Side-chain changes in a nanobody directed at a bacterial DUF433 protein

The target is a bacterial DUF433 domain-containing protein, or possibly one domain of it. Its site combines loop residues (K5 through Q11, and K27) with helical residues (A67, L68, D71, L74, E75, R81 and R82). All structures and effects on binding described here are computational predictions, not measurements.

Target sequence: MKVRKRTELGQYIVADPDICHGQLTFKGTRIMVKSVLYYVAKDKDWDWIAQEYDGSVKREAIAEAVALANDALLEKMGEQRRAA

Starting nanobody sequence: QVQLQESGGGLVQAGGSLRVSCAASGRISDFYSVAWFRQAPGKEREFLAAMVRDGRTLYGDSVRGRFTISRDYAKNSVDLQLDGLRPEDTAVYYCAATRRVLISTDPEEYDYWGQGTQVTVSS

Here is the predicted structure of the unmutated complex.
């Protein structure tokens, strides 16, 4: 499924069909949410992550990315229960 | 079947305020995400605000700072406070909701819709 129009998923996170083929990115950038989550999973300090992107990704944006990942996991469990 | 119903629309002068409310025939808290949209004649439906059960909120750019979404557990409603109203805010205001765990500006992500309440702002 492709994003047909720019869709915001939070204060900091967007899916825009013209940016990275509609993957989740941080607003105003081409930085993909998955790249930041990879660093979080690698135990990188969040200030280090922000510095890696020249301050374009704030700690609050990283927190939002984690919250959206949790939403996706919870929704997957809910979808399975509704289908059963 | 749970149904959504908006209320609180009406005629107001520019600069004024209104509070629109979204209630459900069941508990509004059974939805994870509740959002407000509006549609003016000849225009696409526009995202205004959303709130999810964990307290996160999202506002459309055109209304950020003027509109406030909130939940009223006692009234079993999700409300949108409309401040600083302008004639271009004239539209039908719709409540939408989903049980899916998400927050989004995309109206296609919402499964339940109210019939709408008219807000008219005179100059």
């Amino acid at each position: 499924m492709k994003v047909r129009k720019r869709t915001e998923l939070g204060q900091y996170i967007v899916a825009d069909p013209d940016i990275c083929h509609g993957q989740l990115t941080f607003k105003g950038t081409r930085i993909m949410v998955k790249s930041v989550l990879y660093y979080v999973a690698k135990d990188k300090d969040w200030d280090w992550i922000a510095q890696e992107y020249d301050g374009s990704v704030k700690r609050e944006a990283i927190a939002e990315a984690v919250a959206l990942a949790n939403d996706a996991l919870l929704e997957k469990m809910g979808e399975q229960r509704r289908a059963a | 079947q749970v149904q959504l119903q908006e209320s609180g629309g009406g005629l107001v002068q520019a600069g004024g305020s209104l509070r629109v409310s979204c209630a459900a025939s069941g508990r509004i808290s059974d939805f994870y995400s509740v959002a407000w949209f509006r549609q003016a004649p000849g225009k696409e439906r526009e995202f205004l605000a959303a709130m999810v059960r964990d307290g996160r909120t999202l506002y459309g750019d055109s209304v950020r700072g003027r509109f406030t979404i909130s939940r009223d557990y006692a009234k079993n409603s999700v409300d949108l406070q409309l401040d600083g109203l302008r004639p271009e805010d004239t539209a039908v205001y719709y409540c939408a909701a989903t049980r899916r765990v998400l927050i989004s500006t995309d109206p296609e992500e919402y499964d339940y819709w109210g019939q709408g309440t008219q807000v008219t702002v005179s100059s």

Residues are numbered sequentially along each chain, not by an antibody scheme. Every change is in the nanobody, and each mutant is made from, and compared with, the best design so far.

The first mutant combines L58->G in CDR2 with T105->K in CDR3. L58 rests against target G10, while T105 lies against target E8 and hydrogen bonds to its backbone. The pair is predicted to be strongly deleterious, and no reliable binding arrangement emerges. Glycine removes a packing surface, and lysine may be too long to sit beside the target loop, despite the nearby negative charge.

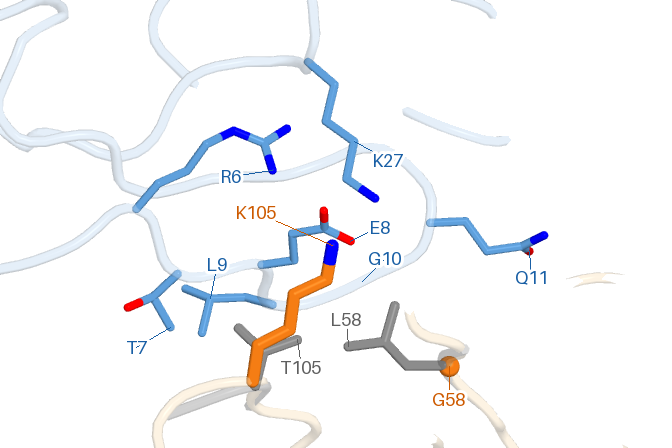
L58->G and T105->K overlaid on the earlier pose near target E8 and G10, with old side chains gray, new ones orange and target residues blue. In every panel, a dashed line is a polar contact in that particular model; the text follows the consensus of the predictions, so the two can differ.

The next mutant pairs Y59->D with T105->M. Y59, in CDR2, only grazes target E8, the residue that T105 grips. The predicted effect is severely damaging, and the nanobody has no dependable placement. Methionine is longer than threonine and lacks its hydroxyl, which could disturb the pairing with the loop, although the aspartate may also contribute.

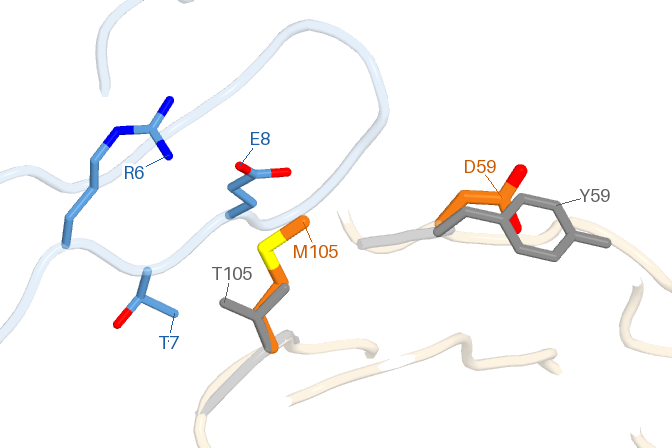
T105->M and Y59->D overlaid on the earlier pose, with target R6, T7 and E8.

Y32->W and R100->Y alter two residues facing the target helix. Y32, in CDR1, hydrogen bonds to target D71, and R100, in CDR3, lies against target E75. Together they are predicted to be highly deleterious, leaving the complex poorly defined. Losing a hydroxyl and a positive charge plausibly weakens the match to this acidic surface.

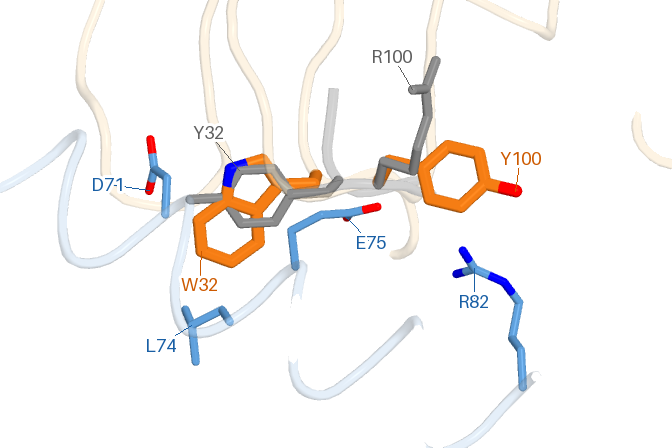
R100->Y and Y32->W with target D71, L74, E75 and R82.

Y32->I and R100->K replace the same partners of target D71 and E75. This mutant is also predicted to be very damaging, with no trustworthy pose. Lysine preserves the charge, so suspicion falls on isoleucine, which cannot supply the side-chain hydrogen bond, but the two effects are not separated.

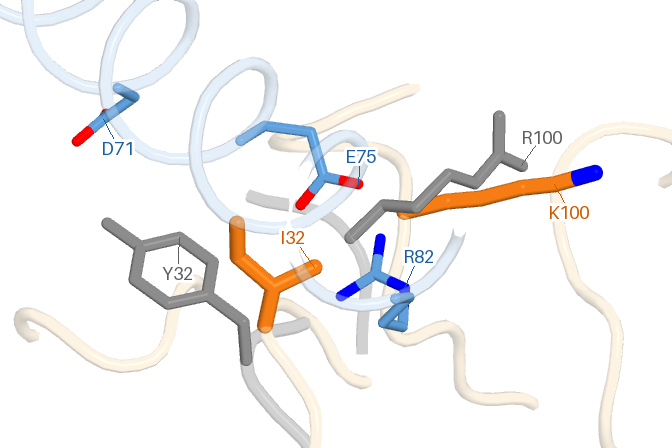
R100->K and Y32->I with target D71, E75 and R82.

R56->M is combined with R100->E. R56, in CDR2, forms a salt bridge with target D71 and leans on target A67, while R100 meets target E75. A strongly deleterious effect is predicted, and the binding geometry becomes uncertain. Removing two positive charges and adding a negative one probably sets the nanobody against the acidic helix.

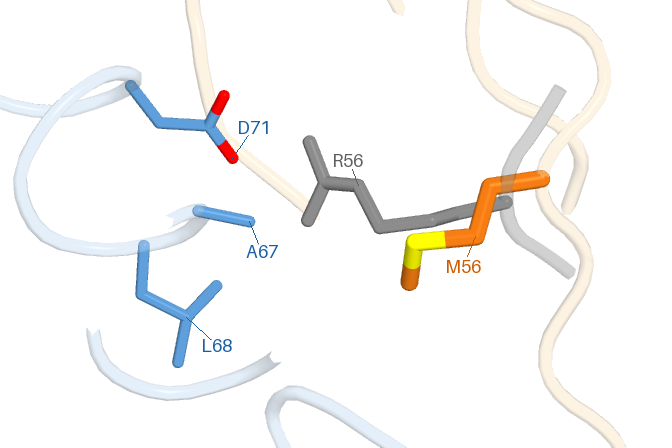
R56->M overlaid on the earlier pose, with target A67, L68 and D71.

L58->Y and Y59->A change neighbors in CDR2, the first touching target G10 and the second brushing target E8. The combination is predicted to be severely damaging, and no convincing complex forms in the model. Since Y59 makes little contact, crowding of the target loop by a ring at 58 is one reasonable explanation.

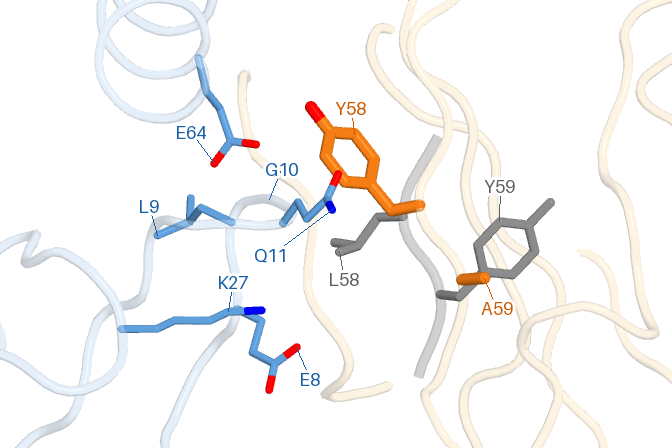
L58->Y and Y59->A with target E8 through Q11, K27 and E64.

Y59->D is next paired with T105->S, replacing the slight contact of Y59 and the hydrogen bonding of T105 at target E8. This mutant is predicted to be advantageous and becomes the best design so far. S105 keeps all of threonine's interactions with E8. D59 and nanobody T57 now hydrogen bond to target Q11, Y32 also packs against target D71, and nanobody D54 no longer sits close to that like charge. Because Y59->D fares poorly alongside methionine, position 105 appears to suit a small hydroxyl side chain, but the gain cannot be assigned to either change alone.

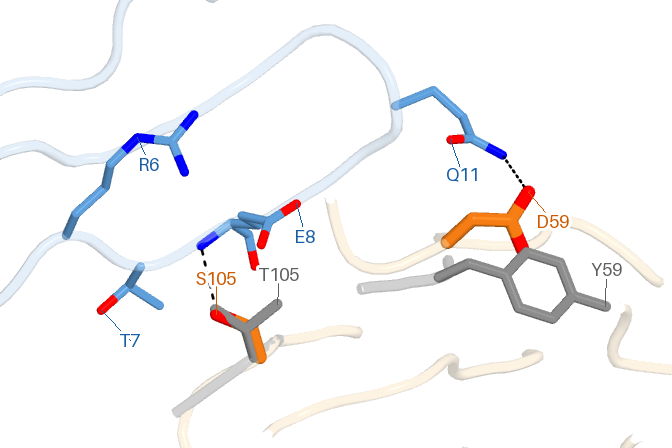
T105->S and Y59->D with target R6, T7, E8 and Q11.

On this new background, T57->I is combined with L58->V. T57 hydrogen bonds to target Q11, and L58 now lies along target E8, L9 and G10. The pair is predicted to be highly deleterious and yields no reliable pose. Isoleucine lacks threonine's hydroxyl and valine has less reach than leucine, so either could loosen the hold of CDR2.

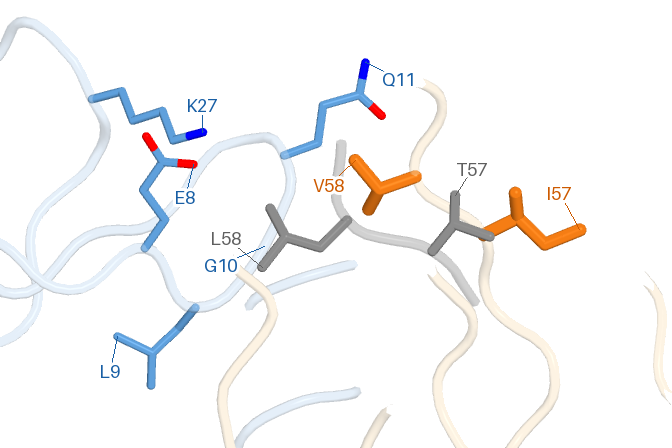
L58->V and T57->I with target E8 through Q11 and K27.

Y32->R and T57->L replace hydrogen-bonding partners of target D71 and Q11, respectively. The predicted outcome is strongly damaging. R32 makes no consistent contact despite its complementary charge, and L57 only skims Q11. The hydrogen bond from the D59 side chain to Q11 and the contact of L58 with target L9 also disappear, suggesting a weaker hold on both helix and loop.

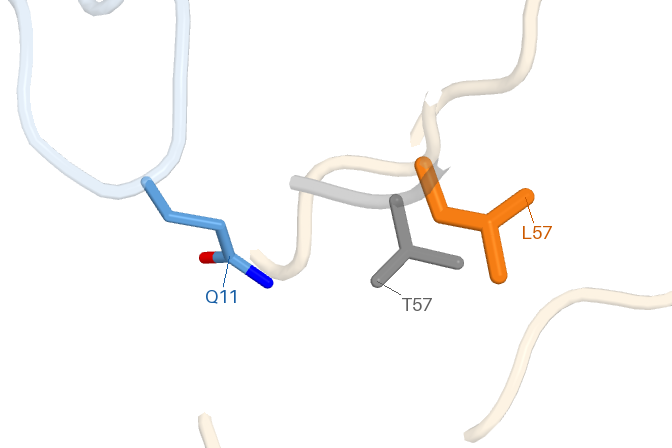
T57->L with target Q11.

L58->V is then paired with V101->Y. L58 covers target E8 through G10, while V101, in CDR3, sits against target D71, L74 and E75 and makes a backbone hydrogen bond to E75. The mutant is predicted to be beneficial, and both changes are carried forward. Y101 keeps the same partners, and its ring may cover the helix more fully. V58 touches target G10 and Q11, and nanobody I103 gains contact with target L9. The gain comes even though T57 and the D59 side chain lose their hydrogen bonds to Q11 and D54 again approaches target D71. Those bonds therefore seem dispensable, and valine at 58 is acceptable in this setting.

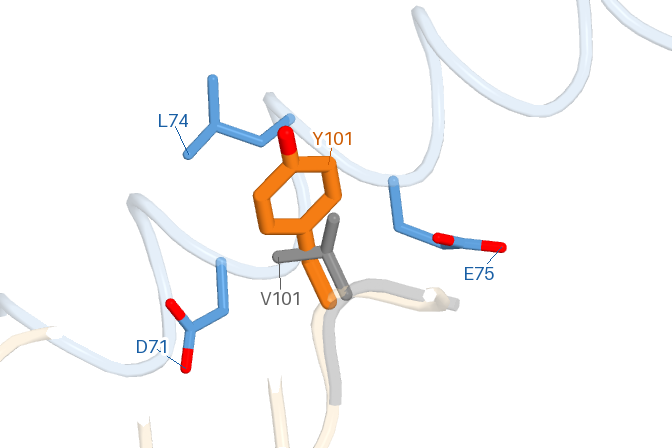
V101->Y with target D71, L74 and E75.

R56->K and Y101->F are chemically conservative changes. R56 bridges to target D71 and contacts A67, and Y101 covers target D71, L74 and E75. They are predicted to be severely deleterious, with no well-defined complex. Lysine may not reproduce the geometry of arginine's salt bridge, or the tyrosine hydroxyl may matter in a way the contacts do not reveal.

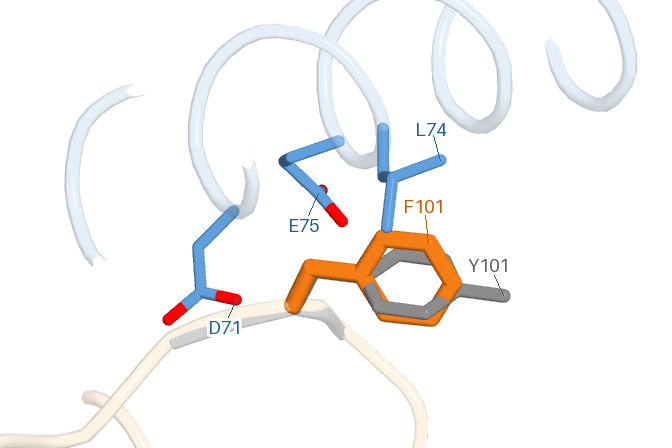
Y101->F overlaid on the earlier pose, with target D71, L74 and E75.

Y32->W is combined with S104->L. Y32 hydrogen bonds to and rests on target D71, whereas S104, in CDR3, lightly brushes target T7, E8 and L9. A very damaging effect is predicted, and the placement becomes unreliable. Both replacements add bulk and remove a hydroxyl, which may fit poorly at these close approaches.

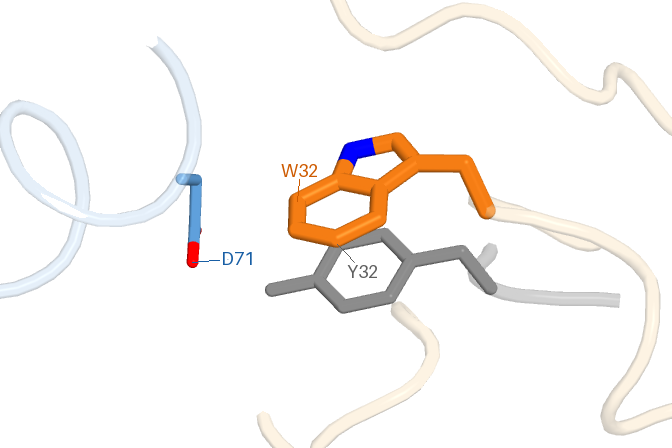
Y32->W with target D71.

R100->S and Y101->V shorten adjacent CDR3 residues, the first lying against target E75 and the second against target D71, L74 and E75. The mutant is predicted to be strongly deleterious and has no credible pose. Valine is compatible with the starting complex, so the loss of arginine beside E75 is a likely factor, perhaps compounded by removing the ring.

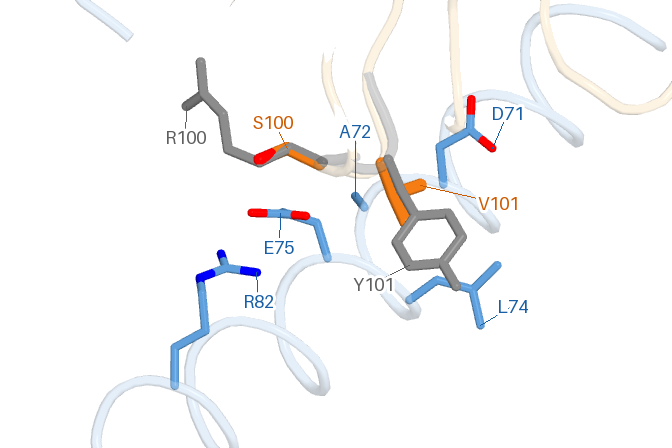
Y101->V and R100->S overlaid on the earlier pose, with target D71, A72, L74, E75 and R82.

V58->N is paired with E109->Y. V58 contacts target G10 and Q11, and E109, in CDR3, has no stable partner. The predicted result is highly damaging. N58 still touches G10 and hydrogen bonds to the backbone of target E8, D59 engages Q11 more closely, and Y109 just reaches target M1. However, I103 loses target L9 and framework D61 no longer packs against target K27. The new polar contacts may not repay the lost packing.

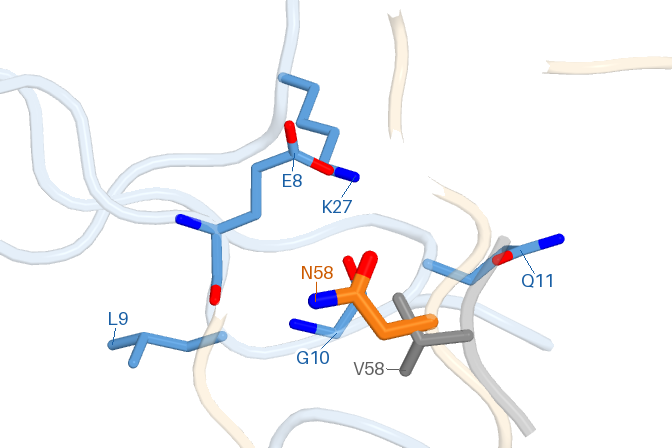
V58->N with target E8 through Q11 and K27.

Y32->F and S105->R replace the residues that hydrogen bond to target D71 and to the backbone of target E8. This pair is predicted to be severely deleterious, leaving the binding mode unresolved. Phenylalanine lacks the hydroxyl that reaches D71, and arginine, like lysine and methionine before it, is probably too long for position 105.

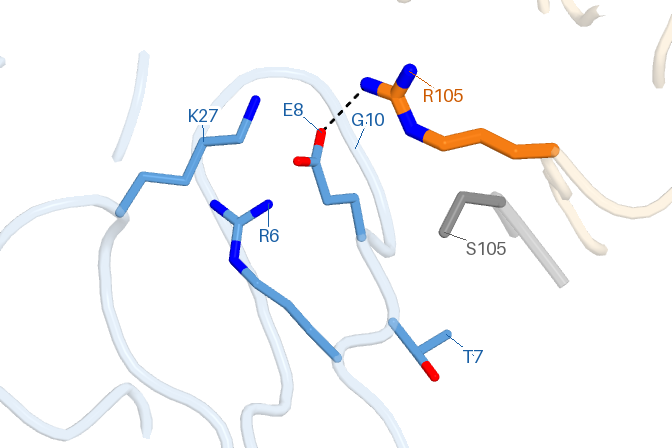
S105->R with target R6, T7, E8, G10 and K27.

The single change I103->V trims a CDR3 residue that packs against target L9. It is predicted to be advantageous, and this mutant becomes the best design so far. V103 only lightly touches target E8, L9 and L68, so added contact does not explain the gain. The smaller side chain may let the surrounding residues settle more comfortably.

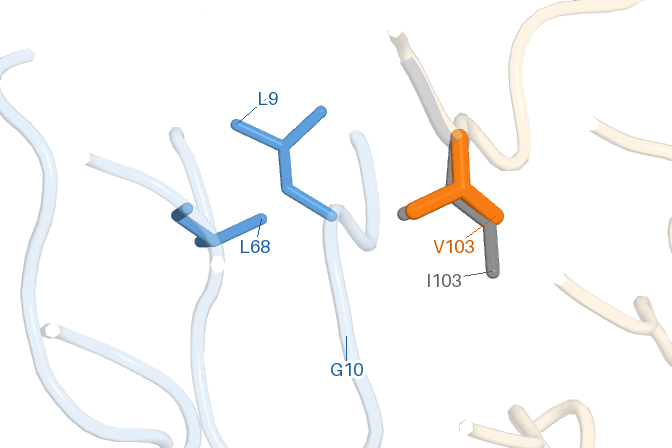
I103->V with target L9, G10 and L68.

Y101->V and S105->T restore two starting residues, at positions contacting target D71, L74 and E75 and target E8, respectively. The reversion is predicted to be strongly damaging, and no dependable pose remains. Both residues are accommodated in the starting design, so their effect seems to depend on the changes since made at 58, 59 and 103.

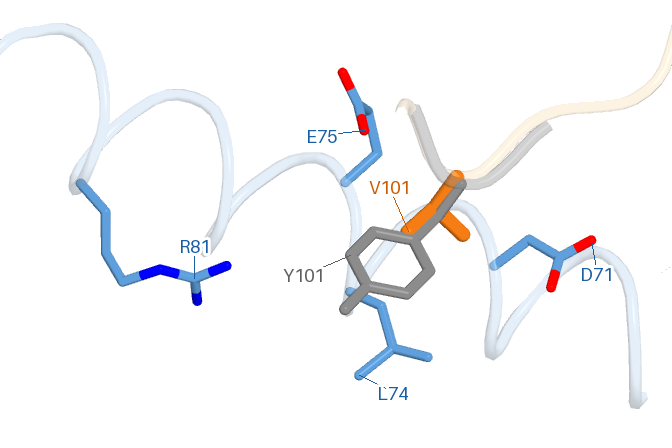
Y101->V overlaid on the earlier pose, with target D71, L74, E75 and R81.

D59->Y alone reverts a residue whose backbone hydrogen bonds to target Q11. It is predicted to be deleterious. Y59 keeps that bond, but nearby nanobody D61 loses its salt bridge to target K27, along with its packing and backbone hydrogen bond to target E8. Aspartate at 59 may therefore help indirectly, by letting this stretch lie closer to the target.

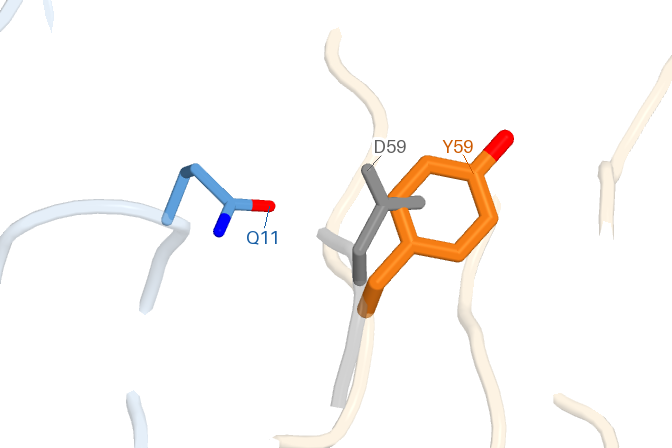
D59->Y with target Q11.

V58->I is combined with Y101->R. V58 rests on target G10, and Y101 spans target D71, L74 and E75. The mutant is predicted to be damaging. I58 retains the G10 contact. R101 keeps its contact with L74 and the backbone hydrogen bond to E75, but no longer packs against either acidic residue. This suggests that covering the helix matters more here than positive charge, although isoleucine may share responsibility.

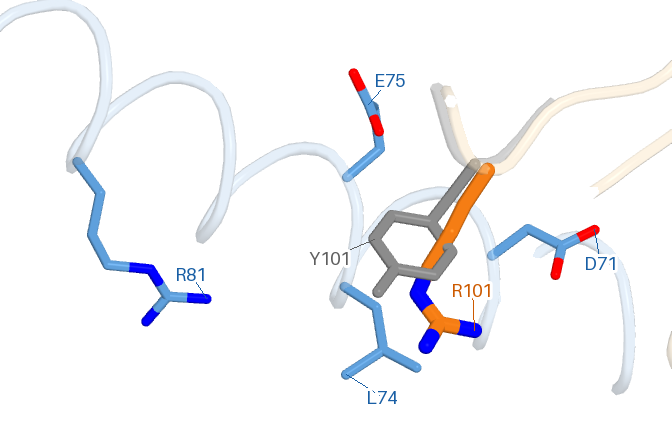
Y101->R with target D71, L74, E75 and R81.

The best design overall carries L58->V, Y59->D, V101->Y, I103->V and T105->S. It is predicted to bind far better than the starting nanobody, and its interface is modelled with confidence.

Final nanobody sequence: QVQLQESGGGLVQAGGSLRVSCAASGRISDFYSVAWFRQAPGKEREFLAAMVRDGRTVDGDSVRGRFTISRDYAKNSVDLQLDGLRPEDTAVYYCAATRRYLVSSDPEEYDYWGQGTQVTVSS

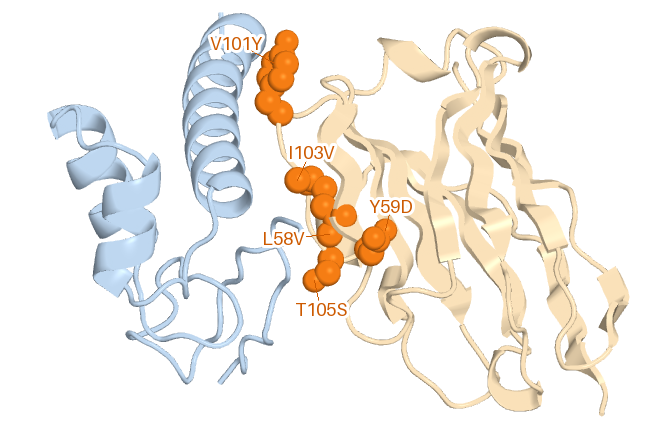
The whole final complex, with the target pale blue, the nanobody pale orange and the side chains that differ from the start as orange spheres.

The predictions favor a binder that holds both the acidic helix and the loop around target E8. On the helix, they favor nanobody Y32 hydrogen bonding to target D71, R56 forming a salt bridge with it, R100 beside target E75, and Y101 covering target D71, L74 and E75. Every mutant that replaces Y32, R56 or R100 is predicted to be much worse, although each also carries a second change.

At the loop, the predictions favor compact side chains: serine at nanobody position 105 against the backbone of target E8, valine at 58 against target G10, valine at 103, and aspartate at 59. The framework contributes salt bridges, from nanobody E44 to target K5 and from D61 to target R6 and K27. The changes to avoid appear to be long side chains at 105, glycine, asparagine or tyrosine at 58, bulky hydrophobic residues at 57, and loss of the hydroxyl at 32 or the arginines facing the helix. Complementary charge alone does not appear to compensate for a poor fit.